The nanobody covered a largely helical surface of a DUF4286 family protein from Cyclonatronum, where acidic side chains lay beside a hydrophobic patch and a few loop residues.

Target sequence: MHLYVVSIHIQKAAESRWVAWMTETHIPEVLDTGLFHGCRMFRSELQHREGYTTYRMHYTLKSRQAFDTYEKVFAPALRNSAPPEFTGRFTAERDLLEMVEE

Starting nanobody: QVQLQESGGGLVQPGGSLRLSCAASGRTSNIRLMSWFRQAPGKEREFVAVALLRYGRAFYADSVQGRFTVSRDDAKNTVYLQMNSLKPEDTAVYYCAIQFRDQGPDDYDYWGQGTQVTVSS

All structures and binding effects were computational predictions, with no experimental measurement behind them. Numbering runs sequentially along each chain rather than by an antibody scheme. Initially, the nanobody's CDR2 reached from target P28, E29 and D32 to target V73, F74, A77 and L78, while CDR1 and CDR3 approached target K62. Each variant was compared with the reference, the best design up to that point.

## Variant 1

R32→H, V50→P and F59→H together weakened predicted binding, and no reliable pose emerged. Binder V50 and F59 had both rested on target F74, so disturbing this hydrophobic contact was one possible cause.

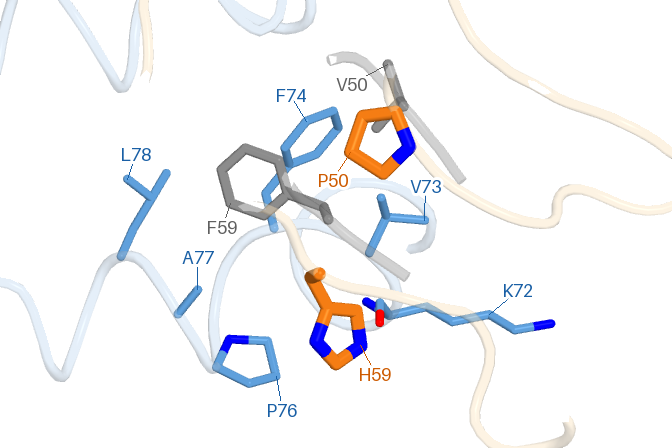
F59→H and V50→P, overlaid on the earlier pose near target V73, F74 and L78, with old side chains gray, new ones orange and target residues blue. Dashes in these pictures mark polar contacts in a single prediction; the description keeps to bonds found in a majority of the models.

## Variant 2

R32→S increased predicted affinity and became the reference. The CDR1 arginine had lain against target D32 and G34, close to the like charge of K62; serine only grazed D32, plausibly relieving repulsion. Binder L33 gained contact with target T33, and binder R54 formed a salt bridge with target D32.

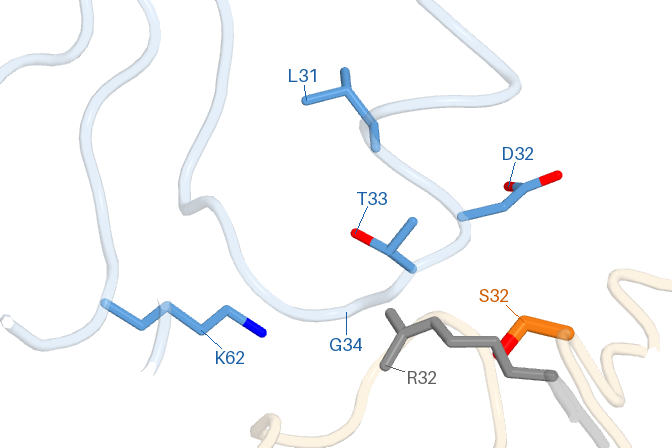
R32→S beside target D32, G34 and K62.

## Variant 3

Y55→A with P105→F was predicted to destabilize the complex greatly, leaving its pose uncertain. Binder Y55 had hydrogen-bonded to the target's E24 backbone and covered T25 and E29, which alanine could hardly do. Binder P105 had touched target K62, and the two effects were inseparable.

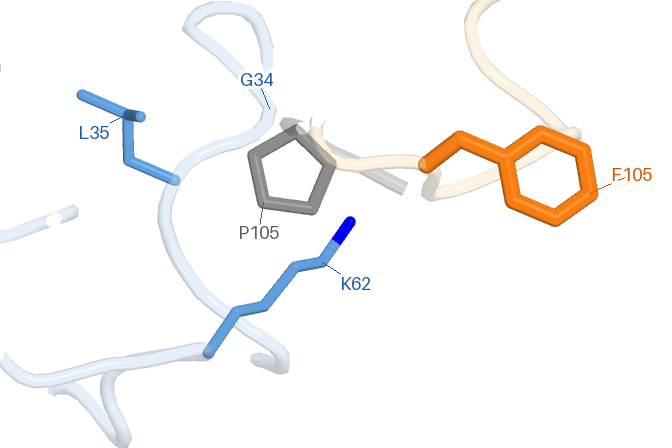
P105→F, overlaid on the earlier pose near target G34, L35 and K62.

## Variant 4

With L33→H and L52→E, predicted binding was far weaker and the binder could not be placed reliably. Both leucines had contacted target T33, and L52 also F74. Glutamate probably suited neither that ring nor the target's nearby acids.

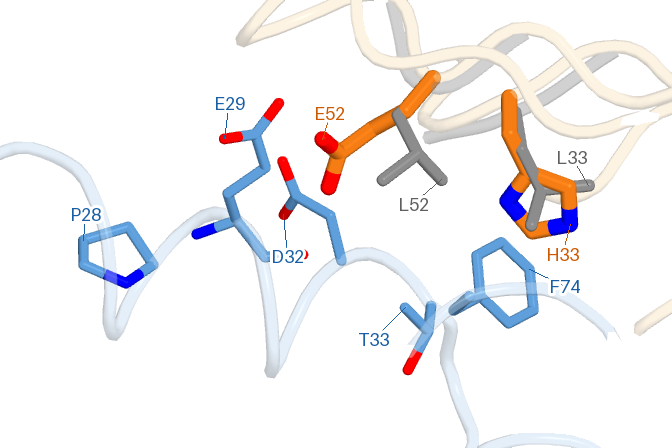
L52→E and L33→H, overlaid on the earlier pose near target E29, D32, T33 and F74.

## Variant 5

L33→R alone sharply decreased predicted affinity. A compact hydrophobic group against target T33 gave way to a long, charged one, but without a dependable pose the contacts could not explain the loss.

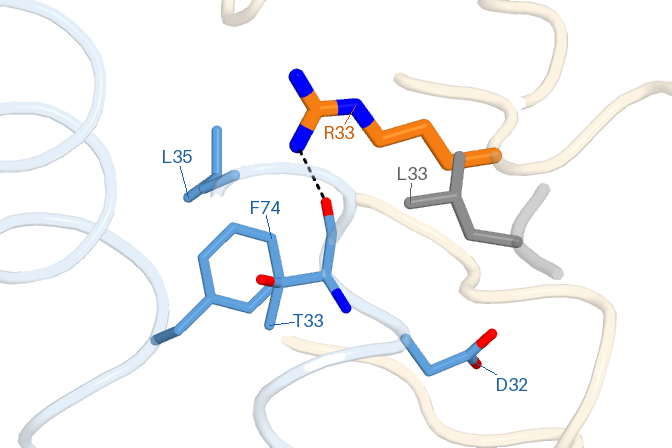
L33→R near target D32, T33 and L35.

## Variant 6

L33→H with G104→W was far inferior by the score, again without a credible pose. Leucine's contact with target T33 was at stake, and tryptophan may have crowded the place where glycine had skimmed target G34 and K62.

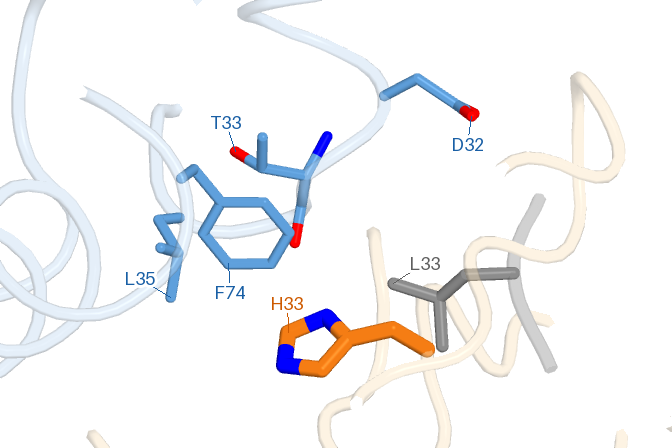
L33→H near target D32, T33 and F74.

## Variant 7

R57→Y, Q99→T and Q103→K made predicted binding much weaker, with no convincing pose. Binder R57 had formed a salt bridge with target E29, Q99 had brushed target T33 and G34, and Q103 had made a backbone hydrogen bond to target K62. No single mutation could be blamed.

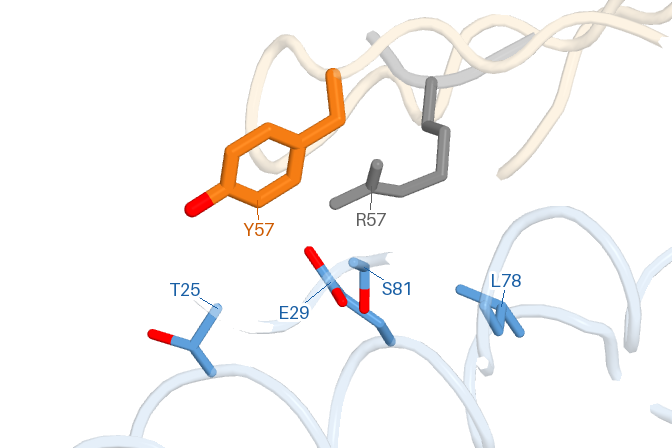
R57→Y near target T25, E29 and L78.

## Variant 8

R54→I, F59→Y and P105→S were predicted to destabilize the complex markedly, and its geometry was unresolved. Isoleucine could not keep R54's salt bridge with target D32, tyrosine brought a hydroxyl to the hydrophobic patch, and serine replaced the proline against target K62. Any of these may have contributed.

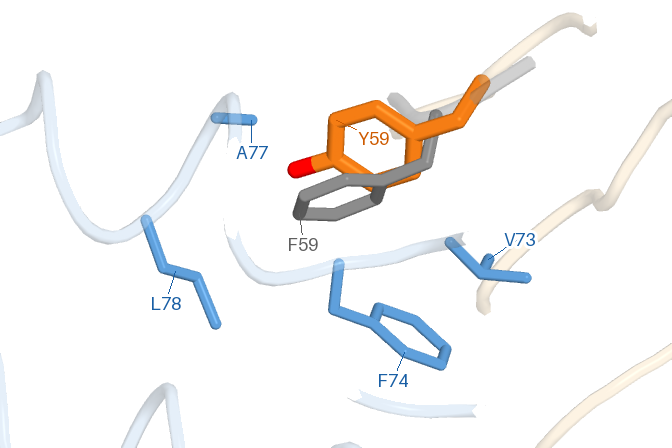
F59→Y near target V73, F74, A77 and L78.

## Variant 9

Y55→F with R57→S strengthened predicted binding, and both were carried forward. Phenylalanine gave up the hydrogen bond to target E24 but added P28 and D32 to its contacts with T25 and E29. Serine replaced the salt bridge to target E29 with a hydrogen bond. Broader ring contact may have outweighed these losses, although neither mutation was tested alone.

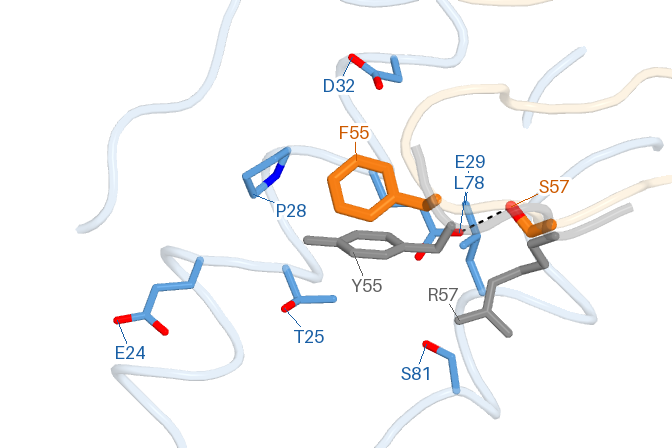
Y55→F and R57→S beside target T25, P28, E29 and D32.

## Variant 10

Predicted affinity decreased with F59→Y and D102→P. Tyrosine kept the hydrophobic contacts and added a hydrogen bond to target E29. Proline lay against target D32, whereas the aspartate had grazed K62, and binder R101 lost its salt bridge to target D32. That loss, or the cost of burying a hydroxyl, could have outweighed the new bond.

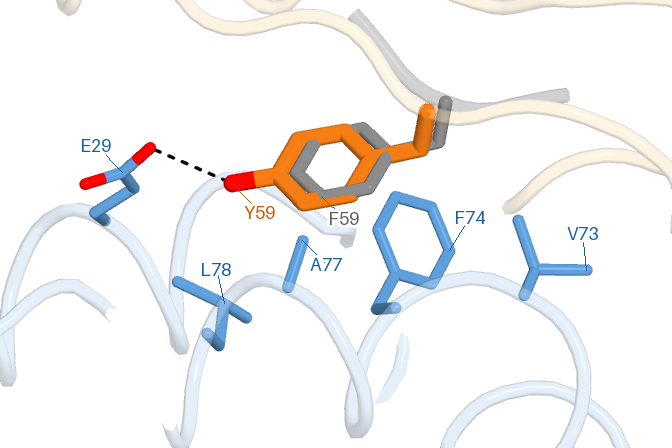
F59→Y beside target E29, V73, F74 and L78.

## Variant 11

R54→H with P105→M was much inferior by the score. Histidine reduced the salt bridge with target D32 to a hydrogen bond. Methionine reached target T69, V73 and F74, where proline had no steady partner, and binder D106 also engaged T69. However, binder L33 and F55 lost target T33 and T25 respectively, suggesting that gains on one side came at the other's expense.

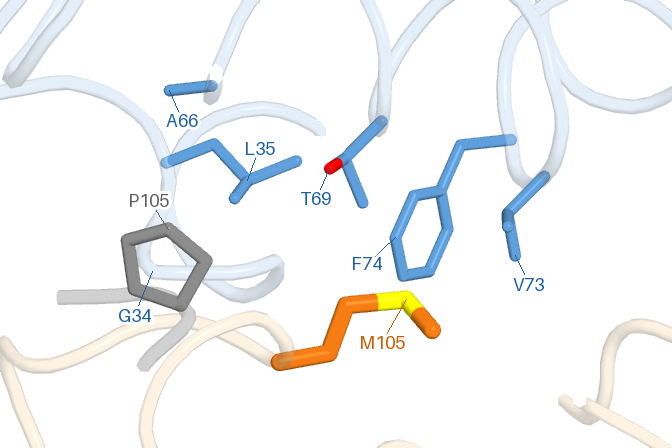
P105→M beside target T69, V73 and F74.

## Variant 12

F55→K alone made predicted binding far weaker. The ring had spanned target T25, P28, E29 and D32, whereas lysine touched only E29. Despite the neighbouring acids, this site apparently rewarded a broad, flat surface more than a positive charge.

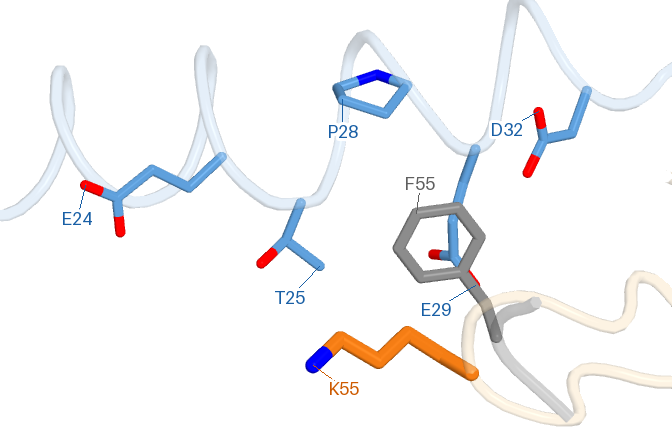
F55→K beside target T25, P28, E29 and D32.

## Variant 13

I31→V, L33→R and P105→F were predicted to stabilize the complex greatly and formed the new reference. Binder position 31 had no steady contact before or after. Arginine kept the contact with target T33 and hydrogen-bonded to the D32 backbone, while binder S32 also bonded to target D32. Phenylalanine, replacing an unengaged proline, settled against target L35, T69 and F74 and made a backbone-to-backbone hydrogen bond with G34.

L33→R had fared poorly alone, as had P105→F alongside Y55→A, both in an earlier reference. Their value therefore seemed to depend on context, and credit belonged to the combination.

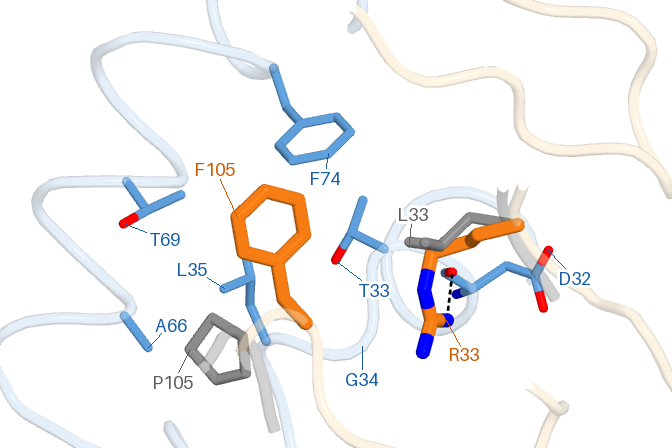
P105→F and L33→R beside target D32, T33, G34, L35, T69 and F74.

## Variant 14

G104→D left predicted affinity essentially unchanged and was not kept. Glycine had skimmed target G34 and K62, and aspartate formed a salt bridge with K62. The cost of shedding water from both charges may have cancelled the benefit.

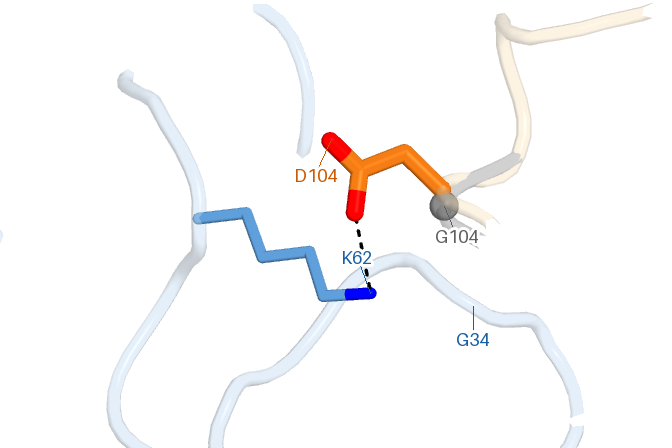
G104→D beside target G34 and K62.

## Variant 15

F59→W caused a large decrease in predicted affinity. Tryptophan retained target V73, F74, A77 and L78 and added a hydrogen bond to the V73 backbone, but binder S32 lost its bond to target D32. The larger ring may have shifted the nanobody.

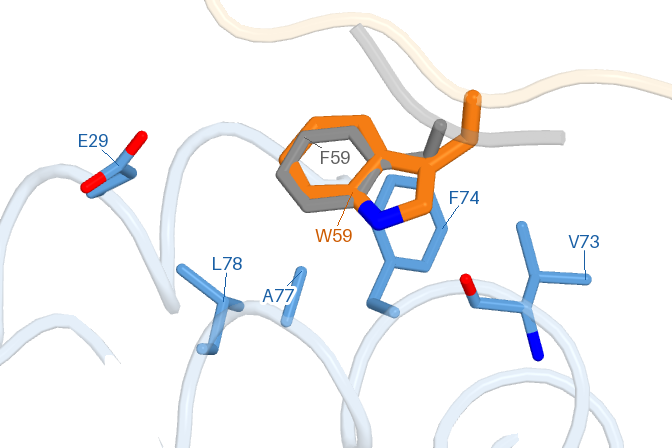
F59→W beside target V73, F74, A77 and L78.

## Variant 16

L52→P was predicted to destabilize the complex severely, and no trustworthy pose remained. Leucine had rested on target T33; proline probably shortened that reach and distorted the CDR2 backbone.

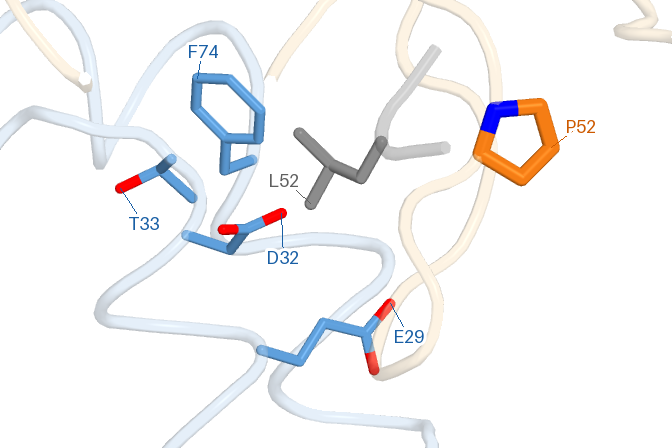
L52→P, overlaid on the earlier pose near target D32, T33 and F74.

## Variant 17

G104→D with D107→E was about level with the reference by the score. Aspartate again formed a salt bridge with target K62, while binder position 107 had no steady partner as either acid. Neither mutation was retained.

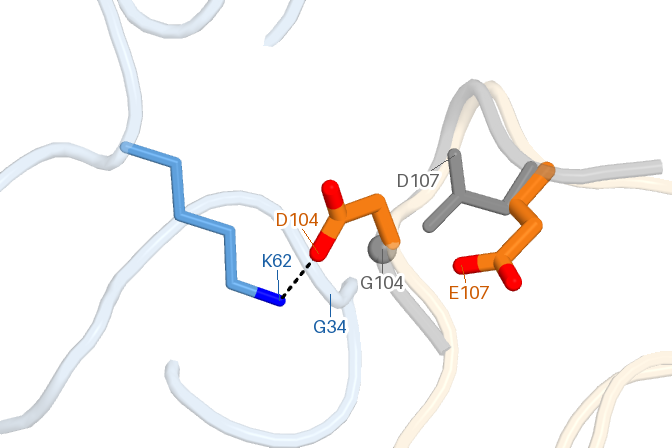
G104→D and D107→E, with target G34 and K62.

## What the target favored

Variant 13 was the best design, with a confidently modelled interface and far stronger predicted binding than the start. It carried I31→V, R32→S, L33→R, Y55→F, R57→S and P105→F.

Final nanobody: QVQLQESGGGLVQPGGSLRLSCAASGRTSNVSRMSWFRQAPGKEREFVAVALLRFGSAFYADSVQGRFTVSRDDAKNTVYLQMNSLKPEDTAVYYCAIQFRDQGFDDYDYWGQGTQVTVSS

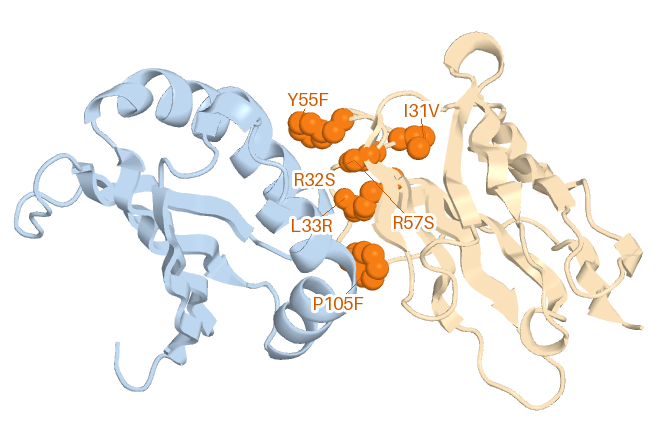
The whole final complex, with the target pale blue, the binder pale orange and side chains differing from the start as orange spheres.

The predictions favored hydrophobic cover for the target's patch: binder F59 on V73, F74, A77 and L78, flanked by framework F47 on V73 and V50 on F74. Binder F105 extended this cover to target L35 and T69 and bonded to the G34 backbone, in a design that also carried V31 and R33.

The target's acidic helix favored a ring at binder position 55, over P28, E29 and D32, and leucine at 52, against T33. Hydrogen bonds surrounded these contacts, from binder S57 to target E29 and from binder S32 and R33 to target D32.

The predictions argued against arginine at binder position 32 near target K62, lysine at 55, proline at 52 and tryptophan at 59. Variants with histidine or tyrosine at 59, or without arginine at 54, also lost ground, though always alongside other mutations. A salt bridge from position 104 to target K62 brought no predicted gain, and extra hydrogen bonds were not enough when existing contacts were lost.